The nanobody covers a largely hydrophobic patch on a bacterial Fe-S oxidoreductase, where helices rich in aromatic and aliphatic side chains meet loops dotted with proline and glycine. Every structure and binding outcome here is a computational prediction, and none comes from an assay.

Target sequence: MKNNIFNGQISGRKEIHTKDKIRFDCHPEVACFTRCCKDADMYLYPYDIIRMKKGLGISSDRFLEQYSIQAIRDNPYFPSLMLKMSDDQEKSCPFLSPEGCTIYKDRPFSCRSYPLERAVARSGDENGRKVLYFIMRHSYCLGHKESREWTVTEWIEDQEMELYNEMNDLWVDIDSTFRVNPWGSQGIDSPALKMAFMACFNIDMFKKFIFESSFLSRFDLPGERIEKLKRSDVELMKFGFDWTKFFLTGSGPLVLTRPETDPS

Starting nanobody: EVQLVESGGGLVQPGGSLTLSCAASGFTVSNYIMAWYRQAPGKKRELVAGIMILGGKFYMDSVKGRFTISRDNAKNSVYLQMNSLRAEDTAVYYCATDTDGFLFGPDVWGQGTLVTVSS

The two are predicted to dock like this:
């Protein structure tokens, strides 16, 4: 009996490795240019919100209201955040212009990574993460016919994907905790779900929550970390992930303060 | 209307054991972070132990290894098993939660149950 792993195939797709070549290029002279910006299901990761809101110069709550919709998709117990497409016939991305994407430097991960698909498999071992790579091919995409070649490593570097990969891997760990349905019968009405969404996605509102209340005094945090939360959206989001893991599981790096260190 | 009712307090000698119970009505305990607090005479109310939504537990340092928090979802109840009791554990013990499910200022409290540890 032959194993698909023996042939280098998992889920019917051929895995590629960091030294393997990707043949791809996309530029205004490719006949399909901007086709992928129409009628797309565009998932947004938490880190995508940091990049897109900064590029647009707006708060996370304004970004979520104006440019996103929520739907139950891949995770049955936590809403997927999706980019809101325009109401025109073609369902165009709101950032599409005749010259291409108006937020190109701050593209969400899906747009940035294509055609490289990255999957993280959890092995049964304690340190176990295995990163798998595949090539995604949209039937309409003519970028695959261009002559430019990249190694997987060169593509990741050129598309500046390192921080996206880091933050998305941290997010996957948090999202996995939702799959056991911590909300019970309350579902989307759960205060815990609402807190998780704020801490992971609506980071400007989460920032207000933690700094305008006694929240931070309840944790044994170095003053240096508290200052970083003020100045860095990435550090704030990592803290939001730590908080979500803590209030769901009690696990992770957050430790409650001792009563003697909080006299008021 | 939500309500918490503690029971199981009493007089016990040093080194003894007690089990406190907290019966909840008007909400499901497994959907919330549940906690035990205590208040000794003349002292501020302090967090003792908590149980997280997915069952993770935490304890203040002075009770680690002696106290165990647990939850029985079928009875909609939370318990505090207190072993190796000391005089400084004498306090009124309260079961608490906050309606947003977090430990930042519980707004739902029981009436408390007195634990006295003395010889």
């Amino acid at each position: 009996m032959k194993n698909n792993i023996f042939n280098g195939q998992i889920s019917g797709r051929k895995e590629i490795h960091t030294k393997d070549k990707i043949r791809f290029d996309c530029h205004p002279e490719v006949a399909c240019f901007t086709r992928c910006c129409k009628d797309a299901d565009m998932y947004l990761y938490p880190y995508d919100i940091i990049r897109m809101k900064k590029g647009l110069g707006i708060s996370s709550d304004r970004f979520l209201e104006q440019y996103s919709i929520q739907a139950i998709r891949d995770n049955p117990y936590f809403p997927s955040l999706m980019l809101k497409m325009s109401d025109d016939q073609e369902k165009s991305c709101p950032f599409l212009s005749p010259e291409g994407c108006t937020i190109y430097k701050d593209r969400p991960f899906s747009c940035r990574s294509y055609p490289l698909e990255r999957a993280v498999a959890r092995s049964g071992d304690e340190n176990g993460r295995k990163v798998l790579y595949f090539i995604m091919r949209h039937s309409y995409c003519l970028g695959h016919k261009e002559s430019r070649e990249w190694t997987v490593t060169e593509w990741i570097e050129d598309q500046e994907m390192e921080l996206y990969n880091e933050m998305n891997d941290l997010w996957v760990d948090i999202d996995s905790t939702f799959r056991v349905n911590p909300w019970g019968s309350q579902g989307i009405d759960s205060p815990a779900l609402k807190m998780a969404f704020m801490a992971c996605f609506n980071i400007d509102m989460f920032k207000k929550f933690i700094f305008e209340s006694s929240f931070l005094s309840r944790f044994d945090l170095p003053g240096e970390r508290i200052e970083k939360l003020k100045r860095s959206d990435v550090e704030l989001m990592k803290f939001g992930f730590d908080w979500t893991k803590f209030f769901l599981t009690g696990s992770g790096p957050l430790v409650l303060t001792r009563p003697e260190t909080d006299p008021s | 209307e939500v309500q918490l009712v503690e029971s199981g307090g009493g007089l016990v000698q040093p080194g003894g054991s007690l089990t406190l119970s907290c019966a909840a009505s008007g909400f499901t305990v497994s959907n919330y972070i549940m906690a035990w607090y205590r208040q000794a005479p003349g002292k501020k109310r302090e967090l003792v132990a908590g149980i997280m939504i997915l069952g993770g537990k935490f304890y203040m340092d002075s009770v680690k290894g002696r106290f165990t928090i647990s939850r029985d979802n079928a009875k909609n109840s939370v318990y505090l098993q207190m072993n190796s009791l000391r005089a400084e554990d004498t306090a009124v013990y309260y079961c608490a939660t906050d309606t947003d499910g977090f430990l930042f200022g519980p707004d739902v409290w029981g009436q408390g149950t007195l634990v006295t540890v003395s010889s």

Numbering runs sequentially along each chain, without an antibody scheme. At the start, the binder's CDR2 residues Met52, Ile53 and Leu54 lie against target Val180, Pro182 and the stretch from Phe246 to Gly250. In CDR3, Phe102 sits among target Pro191, Ala192, Met195, Trp243 and Phe247. Each step modifies the template, meaning the best design so far, and is compared with it.

## Step 1: I53L+F102L

With I53L+F102L in place, predicted binding stays about level. Binder residue 53 keeps target Leu248 and trades Pro182 for Phe247. Leu102 reaches only target Met195, a small part of what the aromatic ring covers. Binder Asn31 gains hydrogen bonds to target Ser185, while binder Tyr32 and Asp61 lose their polar contacts. Gains and losses may offset each other. The starting design remains the template.

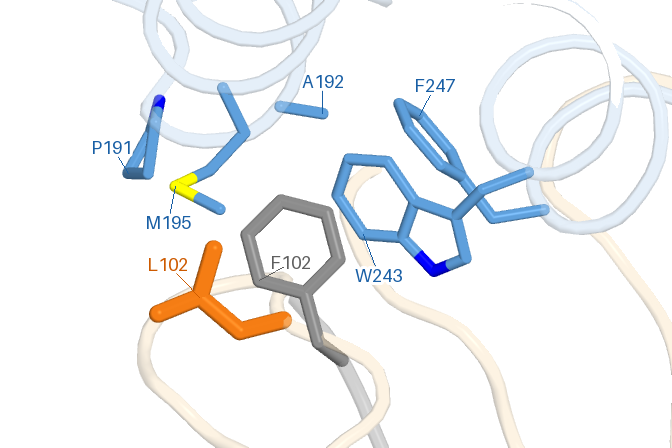
F102L, with the old side chain in gray, the new one in orange, and target Pro191, Ala192, Met195, Trp243 and Phe247 in blue. In every panel, a dashed line is a polar contact in that particular model; the text goes by what most predictions agree on, which may be fewer bonds.

## Step 2: Y32R

Under Y32R, modelled binding to the target is better. In CDR1, Tyr32 hydrogen-bonds to target Gln186, whereas Arg32 has no lasting partner. Binder Phe102 exchanges target Ala192, Met195 and Trp243 for Phe246 and a backbone hydrogen bond to Arg218, and framework Met60 meets target Arg258. The arginine's own contacts do not explain the gain, which may be indirect. Y32R enters the template.

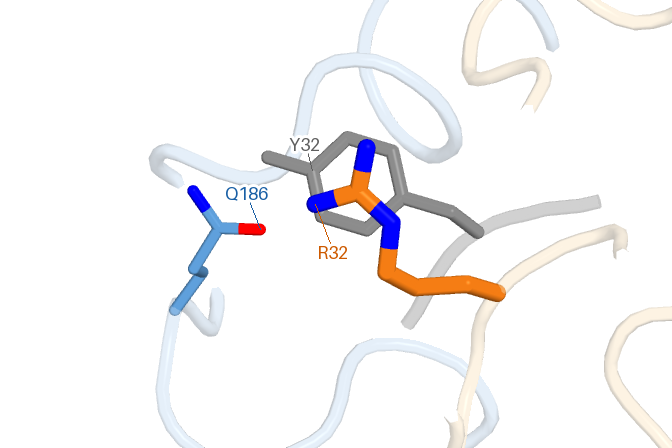
Y32R beside target Gln186.

## Step 3: I53F+G101I+F102L+L103Q

There is reason to expect that I53F+G101I+F102L+L103Q makes binding much weaker. The variant cannot be placed reliably on the target. In the template, Ile53 rests on target Pro182, Phe247 and Leu248, the Gly101 backbone hydrogen-bonds to target Trp243, and Leu103 lies against target Phe209, Phe215 and Trp243. Added bulk at 53 and 101, or a polar amide among aromatic rings, could disturb this fit, but no single cause is isolated. The template stands.

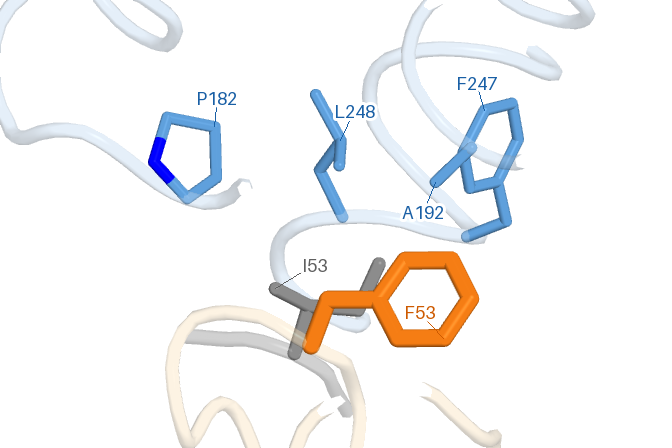
I53F with target Pro182, Ala192, Phe247 and Leu248.

## Step 4: N31G+I53L+F58I+D100N

Predicted binding after N31G+I53L+F58I+D100N: improved. Binder Leu53 reaches target Trp183 and adds a backbone hydrogen bond with Phe247 to the one with Leu248. In CDR2, the smaller Ile58 keeps target Phe246 and releases Leu256. Gly31 gives up the asparagine's hydrogen bond to the target Pro182 backbone, and CDR3 residue 100 only grazes target Met195 and Trp243 in either form. Better seating of CDR2 is a plausible reason, though the credit belongs to the set. All four substitutions carry forward.

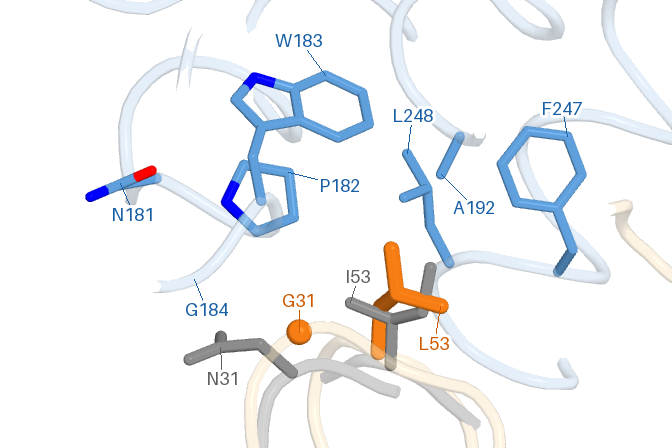
I53L and N31G near target Pro182, Trp183, Gly184, Phe247 and Leu248.

## Step 5: L54T+L103S

My expectation is that L54T+L103S strengthens binding. Binder Thr54 keeps the leucine's contacts with target Val180 and Leu248, trades Pro182 for Thr249, and adds a second hydrogen bond to the Leu248 backbone. A small hydroxyl-bearing side chain may suit this helix end, where backbone groups are often exposed. Binder residue 103 lets go of target Met195, Phe215 and Arg218, and as serine merely brushes Trp243.

The whole binder also shifts, bringing its Ile58 onto target Gly250 and its framework Lys44 onto target Glu260, while Leu53 loses its backbone bond with target Phe247. The effects of the two substitutions cannot be separated, and both join the template.

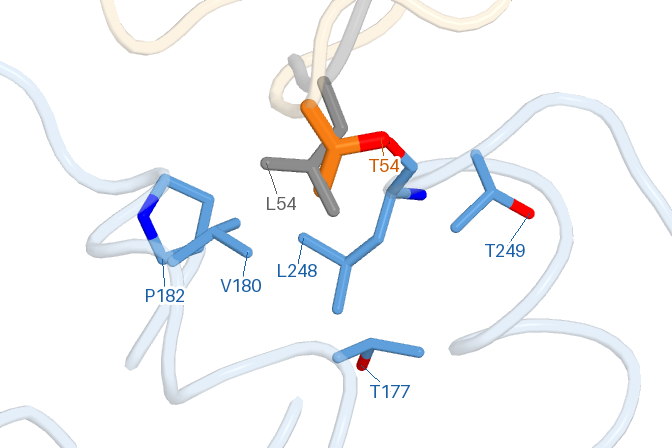
L54T among target Thr177, Val180, Pro182, Leu248 and Thr249.

## Step 6: V29I+G31N+R32S+L53N

Against the template, V29I+G31N+R32S+L53N is predicted to give a far poorer binder. No dependable bound arrangement emerges. The three CDR1 positions have little or no target contact in the template, but Leu53 nestles against target Trp183, Phe247 and Leu248. A polar asparagine probably suits those nonpolar neighbours badly, and losing Arg32 may add to the cost. Nothing is kept.

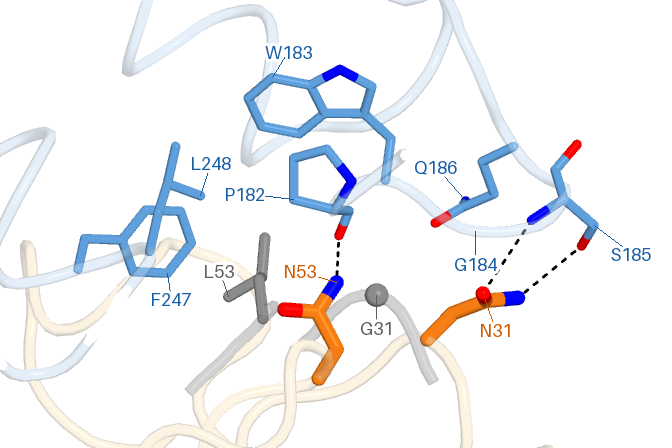
L53N and G31N with the target loop from Pro182 to Gln186, plus Phe247 and Leu248.

## Step 7: M52G+T54L+F104G+G105E

With M52G+T54L+F104G+G105E in place, computed binding falls sharply, and the binder's placement is uncertain. The glycines remove two large side chains: Met52, which spans target Phe247 to Gly250, and Phe104, which covers target Phe246 and Leu256. Binder residue 54 loses its hydroxyl, and residue 105, near target Arg218 in the template, gains a negative charge. Lost hydrophobic packing is a likely contributor. The template is unchanged.

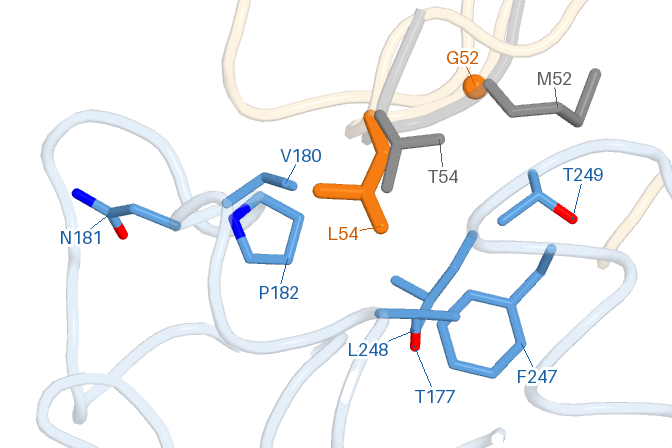
T54L and M52G, laid onto the earlier design's pose, with target Val180, Pro182, Phe247, Leu248 and Thr249.

## Step 8: R32N

Under R32N, predicted binding is worse. Neither side chain holds a steady contact with the target, yet the binder moves. Its Asn100 and Phe102 both leave target Pro191, and its Phe104 swaps target Phe246 for Phe209. As in step 2, residue 32 seems to influence how CDR3 sits, by a route the contacts do not reveal. Arg32 stays.

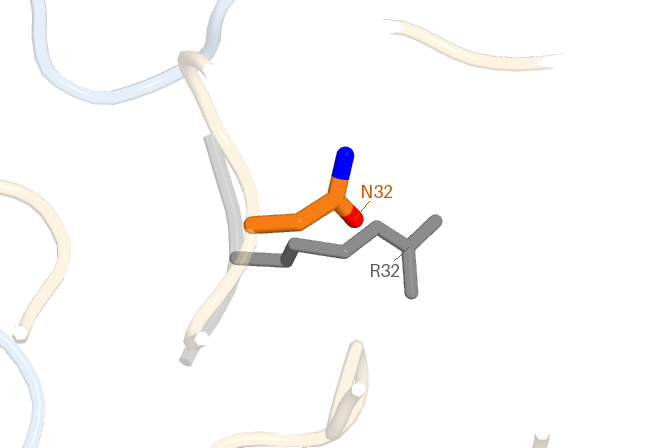
R32N, with no target residue close enough to draw.

## Step 9: G31P+N100D+F102I+G105R

There is reason to expect that G31P+N100D+F102I+G105R makes binding weaker. Binder Pro31 gains packing against target Trp183 and Gly184, but Leu53 loses both Trp183 and its backbone bond with target Leu248. In CDR3, Asp100 loosens from target Pro191, and Ile102 misses Pro191 and Trp243, which phenylalanine reaches. Binder Arg105 presses against target Arg218, bringing two positive charges together. Thinner packing and repulsion may both count. The set is dropped.

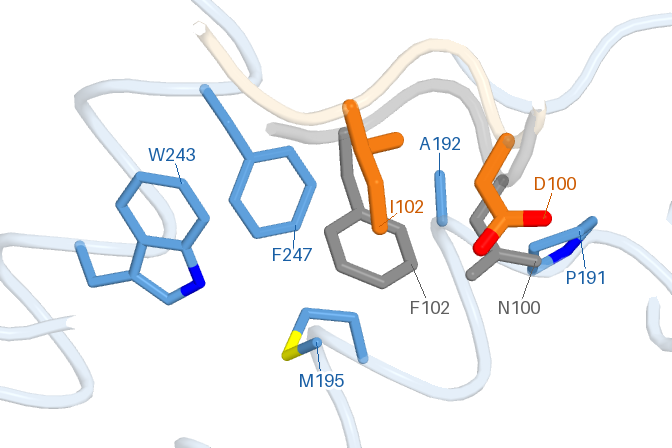
F102I and N100D with target Pro191, Ala192, Met195, Trp243 and Phe247.

## Step 10: L53F+I58L+F102I+G105H

Modelled binding after L53F+I58L+F102I+G105H: greatly reduced. Binder Phe53 trades target Trp183 for Pro182 and Ala192, and Leu58 touches target Phe246 in place of Gly250. His105 gains packing and a hydrogen bond with target Arg218, while Ile102 retains only target Ala192 and Met195. The new contacts may fail to repay the aromatic packing lost at 102, although any of the four substitutions could contribute. The template holds.

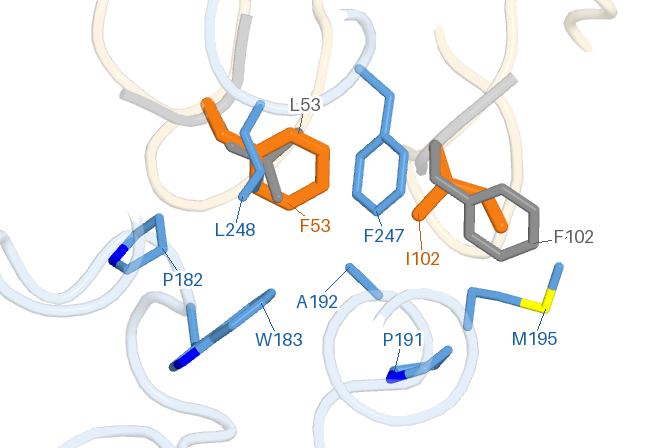
L53F and F102I near target Pro182, Trp183, Ala192, Met195 and Phe247.

## Step 11: F102L

My expectation is that F102L weakens binding. Leu102 still meets target Ala192, Met195, Trp243 and Phe247, but both it and binder Asn100 lose target Pro191. Tested alone, the substitution suggests that a broad, flat ring fills this site better than a branched chain. The level result in step 1 involves another template and an accompanying I53L, either of which could mask the cost. Phe102 is retained.

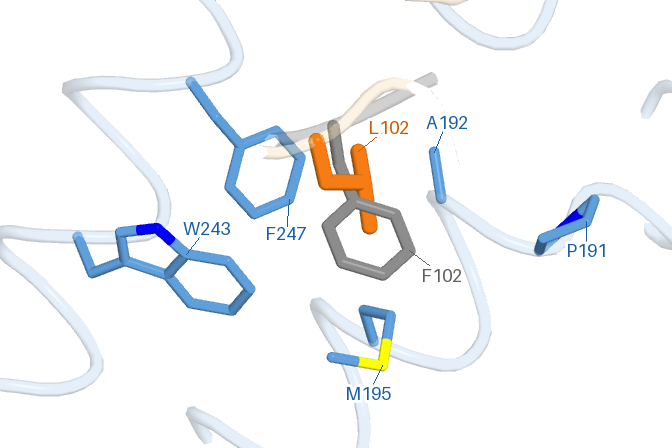
F102L among target Pro191, Ala192, Met195, Trp243 and Phe247.

## Step 12: M52Q

Against the template, M52Q is predicted to leave a much poorer binder. There is no trustworthy pose from which to read new contacts. Met52 lies along target Phe247, Leu248, Thr249 and Gly250. Glutamine is similar in length, so polarity is the likely problem: burying an amide is costly unless it finds hydrogen-bond partners. Met52 stays.

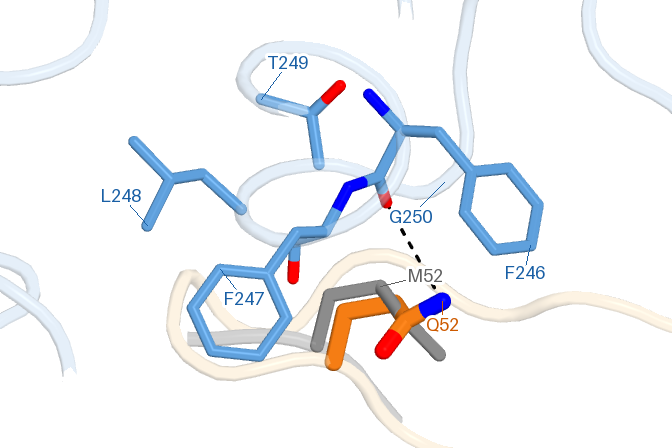
M52Q beside the target stretch from Phe246 to Gly250.

## Step 13: I58F

With I58F in place, predicted binding drops steeply. The restored phenylalanine leaves target Gly250 for Phe246 and Leu256. Meanwhile, binder Asn100 loses target Pro191 and binder Phe102 loses target Ala192. The ring may make its local contacts at the expense of CDR3 seating, though these modest changes hardly explain so large a fall. The template keeps Ile58.

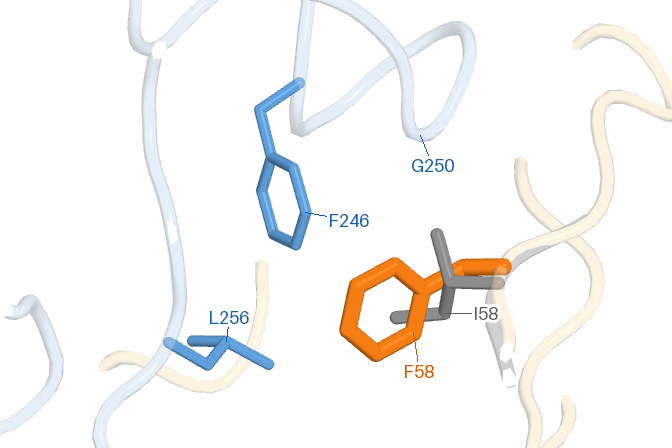
I58F with target Phe246, Gly250 and Leu256.

## Step 14: T54E

Under T54E, computed binding is far worse. Glu54 keeps target Val180, Leu248 and the backbone-to-backbone bond, and reaches Thr177 and Pro182. It loses target Thr249 and the threonine's extra hydrogen bond, and binder Asn100 slips off target Pro191. A carboxylate cannot replace a hydroxyl as a donor, and its charge is probably costly in these largely nonpolar surroundings. Thr54 remains.

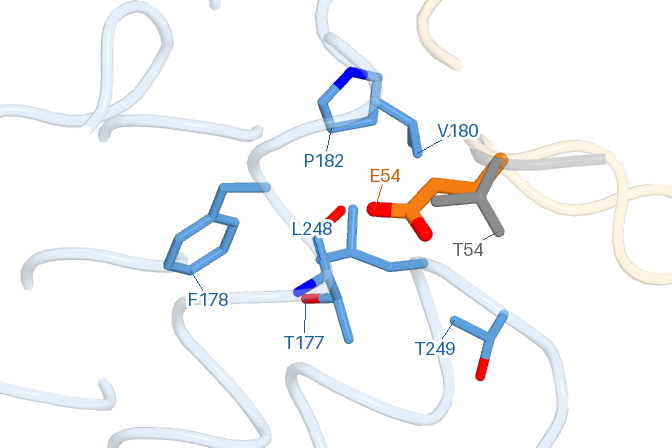
T54E among target Thr177, Val180, Pro182, Leu248 and Thr249.

## The resulting design

The best design overall is the template from step 5, predicted to bind far better than the start. It carries N31G+Y32R+I53L+L54T+F58I+D100N+L103S, and its interface is modelled with confidence.

Final nanobody: EVQLVESGGGLVQPGGSLTLSCAASGFTVSGRIMAWYRQAPGKKRELVAGIMLTGGKIYMDSVKGRFTISRDNAKNSVYLQMNSLRAEDTAVYYCATDTNGFSFGPDVWGQGTLVTVSS

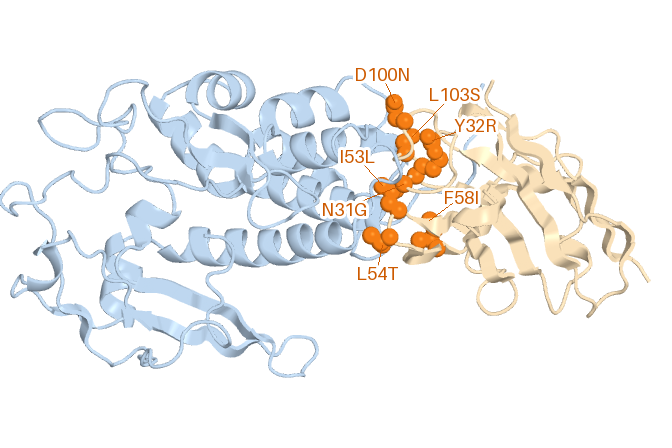
The whole final complex, with the target in pale blue, the binder in pale orange, and side chains that differ from the start as orange spheres.

The predictions favor a binder whose CDR2 fits closely against target Phe247 to Gly250 and pairs its backbone with Leu248. That means nonpolar methionine at 52, leucine at 53, a small hydrogen-bond donor such as threonine at 54, and compact isoleucine at 58. Support for Leu53 comes only from combined substitutions. In CDR3, they favor an aromatic ring at 102, spanning target Pro191, Ala192, Met195, Trp243 and Phe247. Binder Asn100, Phe104 and Ile33 add packing, though none is tested alone. Arginine is preferred at binder position 32 despite having no steady contact.

The changes the predictions argue against in the binder are a polar amide at 52, a negative charge at 54, phenylalanine at 58 and an aliphatic replacement at 102. Less certainly, they also disfavor a polar residue at 53, glycine at 52 or 104, and a positive charge facing target Arg218.